# Designing a minibinder against a DUF3717 domain protein

How does a small helical protein hold on to a surface that mixes greasy side chains, charged groups and loop backbone? Covering nonpolar atoms releases water, but any polar group buried along the way needs a new partner. We follow this problem with an 87-residue minibinder and its target, a DUF3717 domain-containing protein from Burkholderiaceae. All the structures and binding effects here are predicted by computation, and none has been measured.

Target sequence: MAKILSREQVEMAINRCRDANPPMNGMLSAPLSAMAKVLGLMLWSRVPEIDIEQFGREVVDLYSLWGRD

Starting binder: SEEDIDEIIEAAEEDGDEELAEAARKLKEIIEEAGEIEDDEEIREKIAELLEIAQEWADKGVSSENRSNLVEIAEAAALELMARLNQ

Backbone model:
């Protein structure tokens, strides 16, 4: 598991999670919302890579699960 | 859904929450503009705008159902746009 992710890796992982856990009744699952916040910070800050450890263990685990599998 | 945004606008106006109503109108405008975009970079700009709205309102504390709905819709719209990327 990489601690530093590119924007493409973040986008890919979020899309994988969304595909497996589609929003229900217009509501995002908590995991999906947490992952989306990482992308938001990257886009807002205009950074090409981000250290996901700053968002906590749950976020790191989510990206490990959806980003490589 | 887009219809849910109109409901948020109406409810915010009835409650006198002008700030929320303006945020909901901006959200609707962003979604409408994104429907005309094909370029991935421009789509990412719209995603960033949507997620910024969601973060700003979550930071304020979602003390009402209407404010909570705004955050959820903004995040859902951003993820819907993201599904168009990397295709």
């Amino acid at each position: 598991m990489a601690k530093i992710l590119s924007r493409e890796q973040v986008e890919m992982a979020i899309n994988r999670c969304r595909d497996a856990n589609p929003p229900m009744n217009g509501m995002l699952s908590a995991p999906l919302s947490a992952m989306a916040k990482v992308l938001g910070l990257m886009l807002w800050s205009r950074v090409p890579e981000i250290d996901i450890e700053q968002f906590g263990r749950e976020v790191v685990d989510l990206y490990s699960l959806w980003g490589r599998d | 859904s887009e219809e849910d945004i109109d409901e948020i606008i109406e409810a915010a106006e009835e409650d006198g929450d002008e700030e929320l109503a303006e945020a909901a109108r901006k959200l609707k405008e962003i979604i409408e503009e994104a429907g005309e975009i094909e370029d991935d970079e421009e789509i990412r700009e719209k995603i960033a705008e949507l997620l910024e709205i969601a973060q700003e309102w979550a930071d304020k504390g979602v003390s009402s159902e209407n404010r909570s709905n705004l955050v959820e819709i903004a995040e859902a719209a951003a993820l819907e746009l993201m599904a168009r990327l990397n295709q």

Each round mutates the running best and is compared with it. Mutated residues always belong to the binder.

## Round 1: R44->M

R44->M removes a charge from helix 3. The starting binder has no reliable placement on the target, so we cannot say what R44 touches. The variant is annotated as lowering predicted affinity, and we drop it. It cannot be placed either, which leaves the loss unexplained.

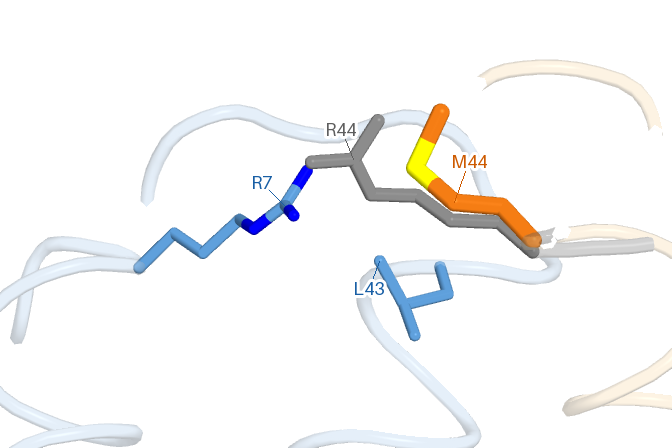
R44->M near target R7 and L43, with the old binder overlaid on the new pose; in close-ups the old side chain is gray, the new one orange and target residues blue. In every panel, a dashed line is a polar contact in that particular model; the discussion ignores those that don't recur across predictions.

## Round 2: A58->E, E72->K and I73->V

Position 58 lies in helix 3, and 72 and 73 in helix 4, all still without assignable contacts. Once these mutations are made, the modelled interaction is strengthened, and we keep all three.

A defined complex appears. E58 forms a salt bridge with target K37, while K72 rests against target M27 and V73 grazes G26. Charge pairing and loop contact may together settle the binder, though we cannot divide the credit.

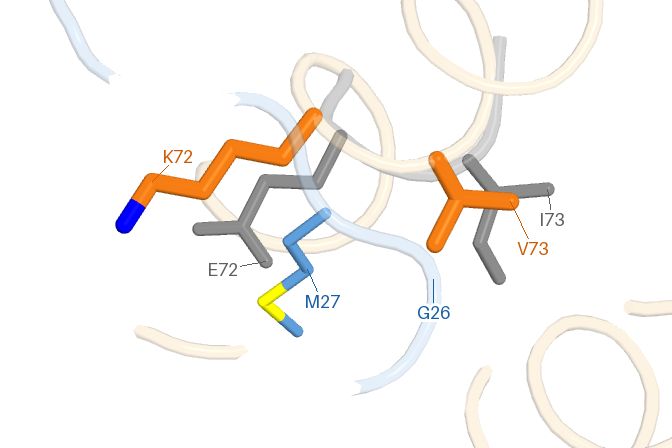
E72->K and I73->V beside target G26 and M27.

## Round 3: D4->E and L79->T

D4, in helix 1, brushes target N25 and G26. L79, in helix 4, sits against target I14, L28 and L32. The computed verdict is neutral, and the running best stands.

E4 leans on target N25, and T79 meets L28 and R18, with a backbone hydrogen bond to the latter. New contacts from binder M82 and L85 may help offset the lost hydrophobic packing.

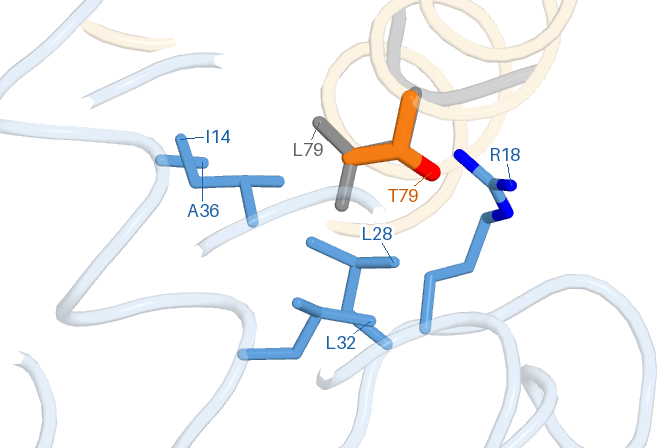
L79->T among target I14, R18, L28 and L32.

## Round 4: K72->Y and L79->Y

Tyrosines replace K72, which touches target M27, and L79, which touches I14, L28 and L32. If both mutations were made, binding would probably be compromised, so we leave them out. The complex becomes uncertain, perhaps because one or both rings are too bulky.

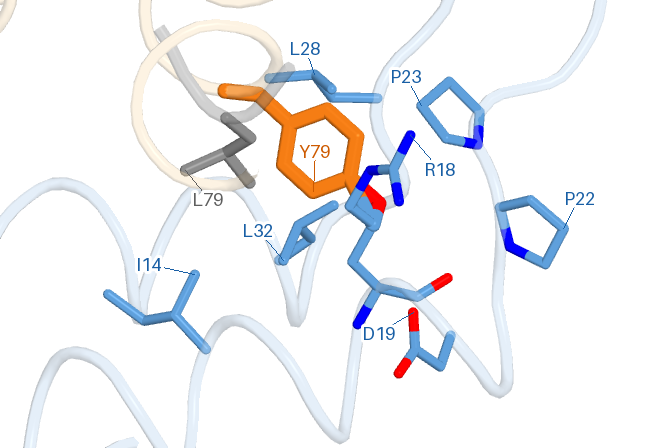
L79->Y with target I14, R18, L28 and L32.

## Round 5: L51->F and A76->N

L51, in helix 3, contacts target L39 and G40, and A76, in helix 4, contacts M27 and L28. Swapped into the running best, the pair boosts predicted binding and is carried forward.

F51 spreads over target A36, L39, G40 and L43; glycine, lacking a side chain, leaves room for a ring. N76 touches target P23, G26, M27 and L28 and hydrogen-bonds to the G26 backbone. Either gain could outweigh the contacts that binder E41 and R44 lose with target R7 and E11.

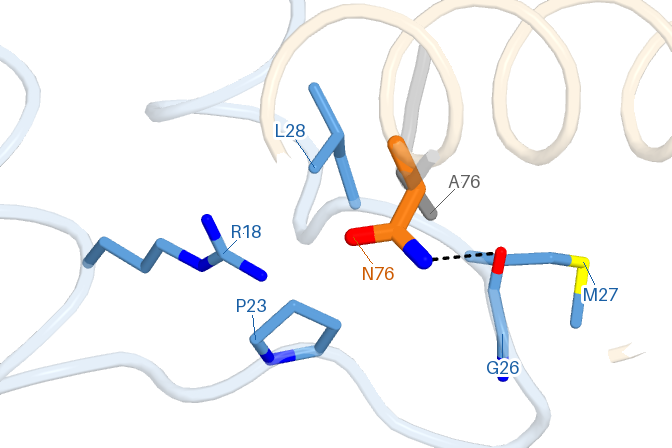
A76->N beside target P23, G26, M27 and L28.

## Round 6: K72->R and E75->D

K72 touches target M27 and shares a backbone-to-backbone hydrogen bond with L28. E75, also in helix 4, lies against target L28 and S33, hydrogen-bonds to S33 and forms a salt bridge with K37. Predicted affinity after these mutations is reduced, and neither is kept.

R72 shifts to target G26, and the shorter D75 finds no lasting partner. Elsewhere, binder E41 and R44 regain their old contacts, while D4 loses target N25 and F51 loses L39 and L43. Even conservative changes can apparently tilt the whole binder.

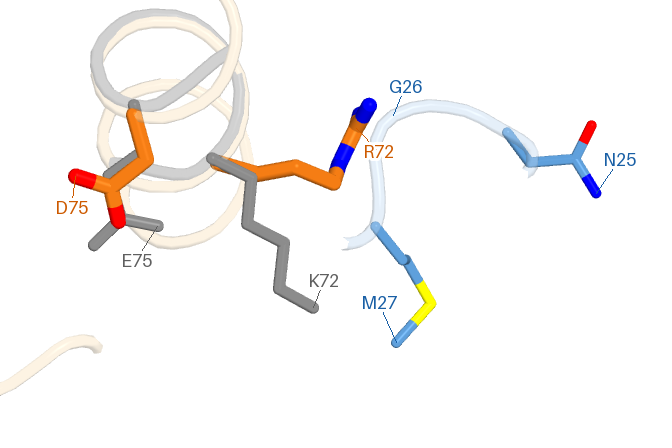
K72->R and E75->D with target N25, G26 and M27, the old binder overlaid on the new pose.

## Round 7: K72->A and V73->A

Both old side chains rest on target M27. The double alanine variant is annotated as lowering predicted affinity and is discarded. A72 only skims the target loop, A73 loses touch, and the contact shifts of round 6 recur. Methyl groups are probably too small to cover M27.

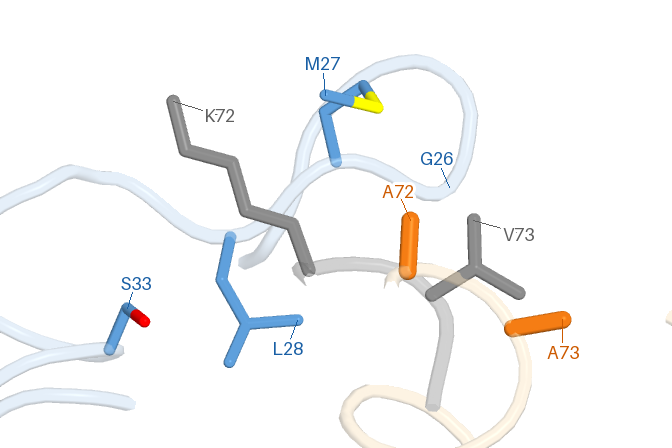
K72->A and V73->A near target G26, M27 and L28.

## Round 8: I47->F, E52->V and V73->N

In helix 3, I47 grazes target L43 and E52 lies against W44; V73 touches M27. Once all three are mutated, the modelled interaction is undermined, so the running best remains.

F47 reaches target L39 and L43 as F51 loses them, and V52 retains W44. N73 lets go of M27, and the other shifts of round 6 return. A new contact may be worth little if it displaces an existing one.

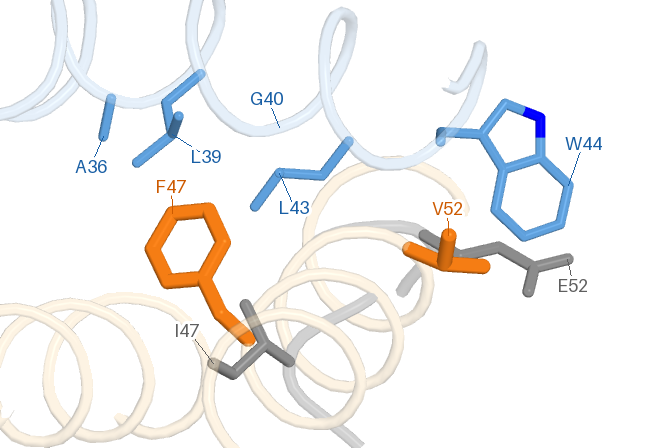
I47->F and E52->V facing target L39, L43 and W44.

## Round 9: E75->K

This mutation reverses the charge of a residue that engages target L28, S33 and K37. The computed verdict is a large loss, and we reject it. The binder can no longer be placed reliably. Lysine gives up the salt bridge and presumably cannot compensate through contacts with S33 and L28.

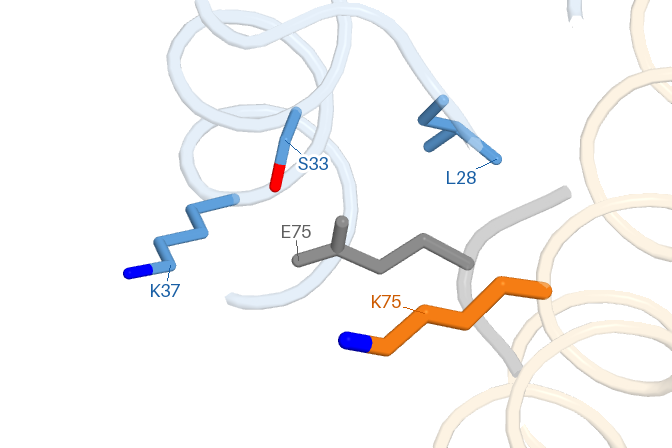
E75->K beside target L28, S33 and K37.

## Round 10: F51->Q and N76->A

F51 covers target A36, L39, G40 and L43, while N76 holds the loop and bonds to G26. With these mutations, binding would probably be severely compromised, and we set them aside. No dependable complex emerges, plausibly because the aromatic packing and the side-chain hydrogen bond vanish together.

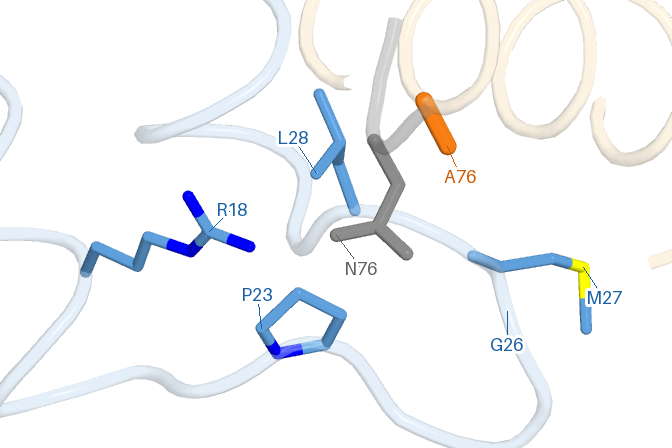
N76->A near target P23, G26, M27 and L28.

## Round 11: N76->D and E80->Q

N76 bonds to the target G26 backbone, and E80, one helical turn along, just reaches R18. Swapped in, the pair sharply impairs predicted binding and is dropped.

The placement is again uncertain. Aspartate has asparagine's shape but cannot normally donate a hydrogen bond, which may matter here, although E80->Q could also contribute.

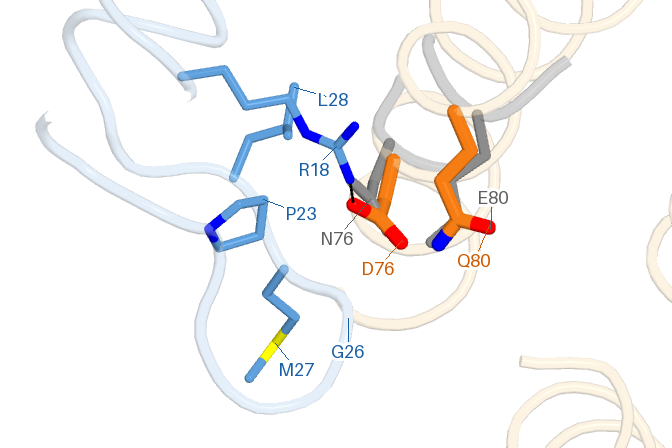
N76->D and E80->Q with target R18, P23 and G26.

## Round 12: E75->D, N76->L and E80->H

The old residues engage, respectively, target L28, S33 and K37, the loop around G26, and, faintly, R18. Predicted affinity afterwards is greatly reduced, and nothing is kept. Without a trustworthy complex we can only infer that shortening residue 75 or removing the amide at 76 costs important polar contacts.

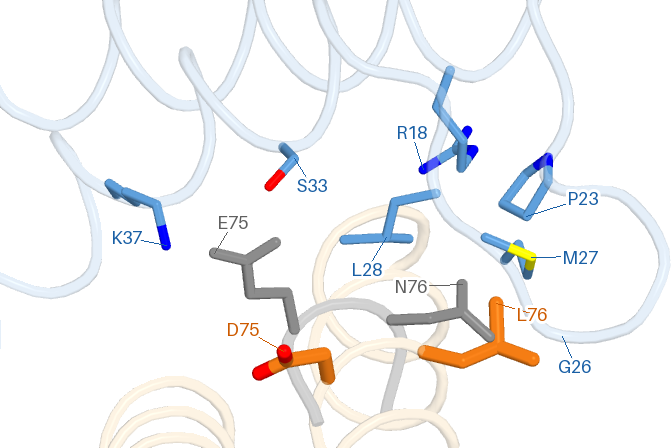
N76->L and E75->D near target G26, L28, S33 and K37.

## Round 13: D4->F

D4 lies against target N25. Its phenylalanine variant is annotated as enhancing predicted affinity and becomes the running best. F4 keeps N25 and adds M27. Since this mutation comes alone, the credit is clear, and the likely reason is that a ring covers methionine better than a small carboxylate does.

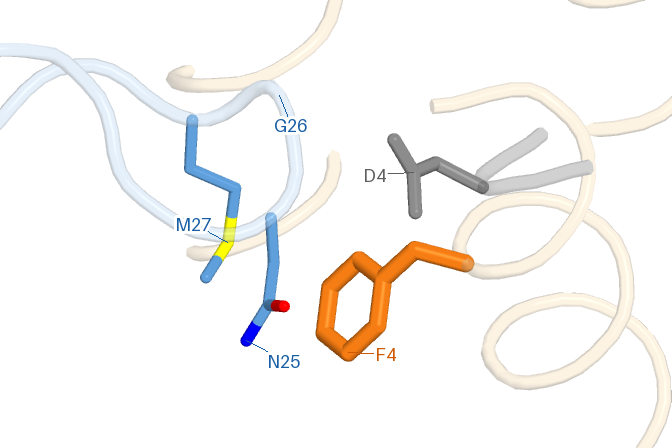
D4->F beside target N25, G26 and M27.

## Round 14: S1->H and F51->V

S1, at the binder's tip, brushes target G26, and F51 now rests on G40 and L43. Once both are mutated, the modelled interaction is badly undermined, and we discard them.

H1 leans on G26 and V51 keeps the same partners, but binder K72 loses its backbone bond to target L28. Valine may fill too little space to seat the binder, though the contacts hardly explain so large a loss.

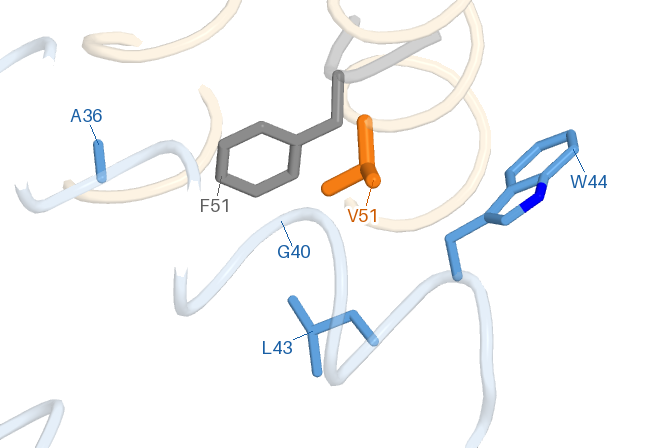
F51->V facing target A36, G40, L43 and W44.

## Round 15: K72->S and E75->R

K72 holds target M27 and L28, while E75 touches L28, S33 and A36 and pairs with K37. The computed verdict is a large loss, so the running best stays.

S72 still touches M27 and bonds to the L28 backbone. R75 meets L28 but lacks the S33 bond and brings positive charge close to K37. Binder F4, E58 and V73 each lose a contact. Either mutation, or their combination, could be responsible.

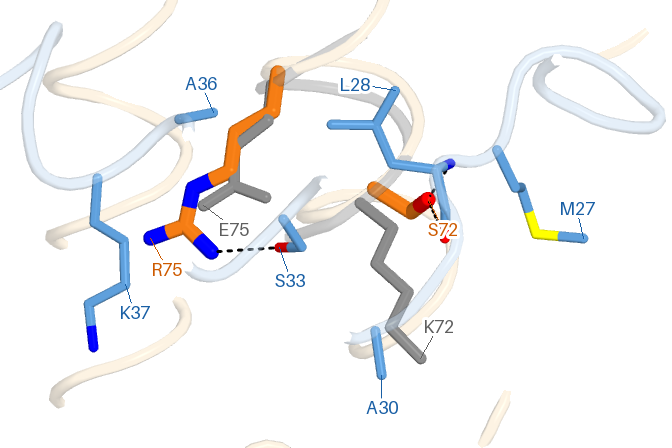
E75->R and K72->S with target M27, L28, S33 and K37.

## Round 16: A48->M

A48, in helix 3, makes no persistent contact with the target. With methionine there, binding would probably be improved, and we keep it. M48 reaches target W44, so its long, flexible side chain likely buries tryptophan surface that alanine leaves exposed.

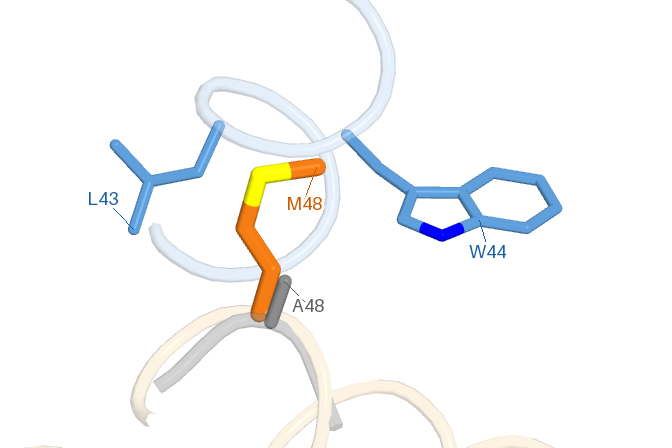
A48->M near target L43 and W44.

## Round 17: W57->R

W57, also in helix 3, has no regular target partner. Swapped into the running best, arginine leaves predicted binding about the same and is not adopted. Binder N86 gains a hydrogen bond to target E11, but R57 itself stays out of contact, which probably explains the tolerance.

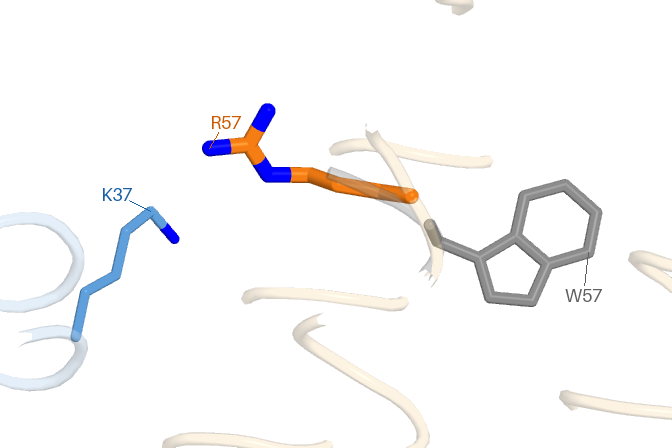
W57->R with target K37.

## Round 18: E2->L and S68->E

Neither E2, in the opening loop, nor S68, in helix 4, consistently touches the target. Predicted affinity after these mutations is improved, and both go forward. The new residues also stay clear of the target, so contacts do not explain the gain.

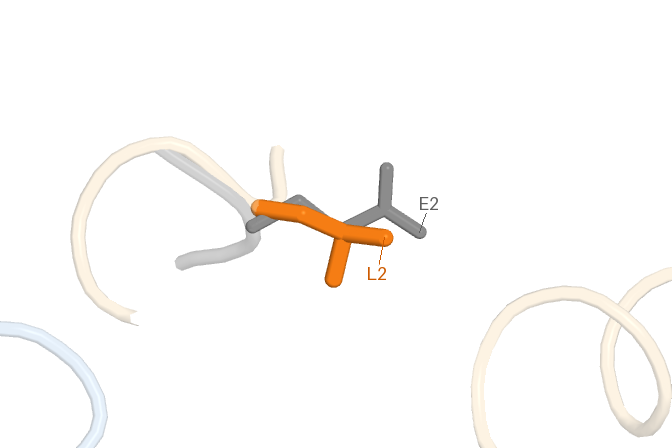
E2->L, with no target residue close enough to draw.

## Round 19: E75->R and M82->V

E75 touches target L28, S33 and A36, with its hydrogen bond to S33 and salt bridge to K37. M82, further along helix 4, meets target L39. The variant is annotated as enhancing predicted affinity and is kept.

R75 lies along L28, S33, A36 and K37 and preserves the S33 bond, while V82 retains L39. Binder K72 adds target A30 and L79 adds A36, though E58 loses some packing against K37. Compare round 15: arginine apparently suits this position when it can bond to S33. Its accompanying mutations differ, however, so we cannot credit arginine alone.

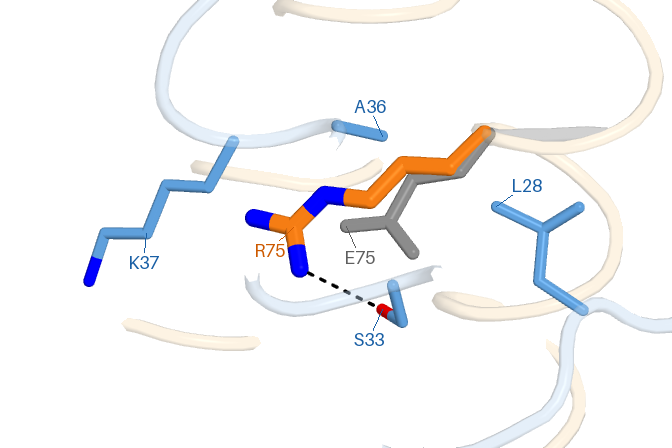
E75->R against target L28, S33, A36 and K37.

## What the target wants

The round 19 design is the overall best, with a confidently modelled interface and far better predicted binding than the start.

Final binder: SLEFIDEIIEAAEEDGDEELAEAARKLKEIIEEAGEIEDDEEIREKIMELFEIAQEWEDKGVSSENRENLVKVARNAALELVARLNQ

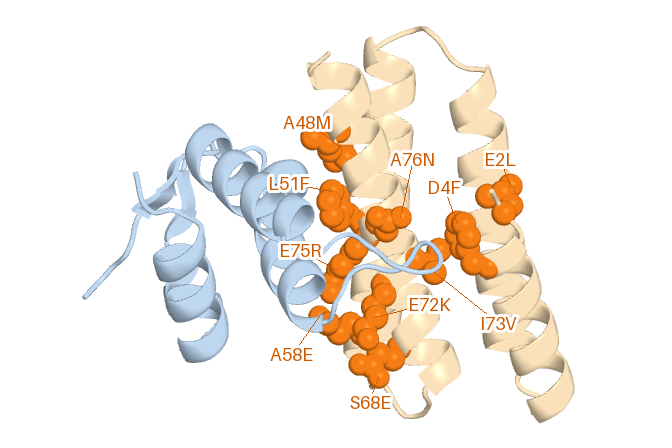
The final complex, with the target pale blue, the binder pale orange and side chains that differ from the start as orange spheres.

On the target's loop, the predictions favor an amide at binder position 76 to bond with the G26 backbone, an aromatic ring at 4 by N25 and G26, and K72 and V73 covering M27. Leucine at 79 suits target I14 and L28, though threonine was tolerated alongside D4->E.

On the target's helices, they favor hydrophobic coverage: binder F51 over A36, L39, G40 and L43, M48 on W44, and V82 on L39. Binder E52 also rests on W44, E58 pairs with K37, and N86 bonds to E11. Position 75 seems to need a long side chain that hydrogen-bonds to target S33, either glutamate or, in the right setting, arginine.

The clearest thing to avoid is lysine at 75. With less certainty, because the mutations came in groups, the predictions also disfavor aspartate there, smaller residues at 51, 72 or 73, tyrosines at 72 and 79, and any loss of the amide at 76.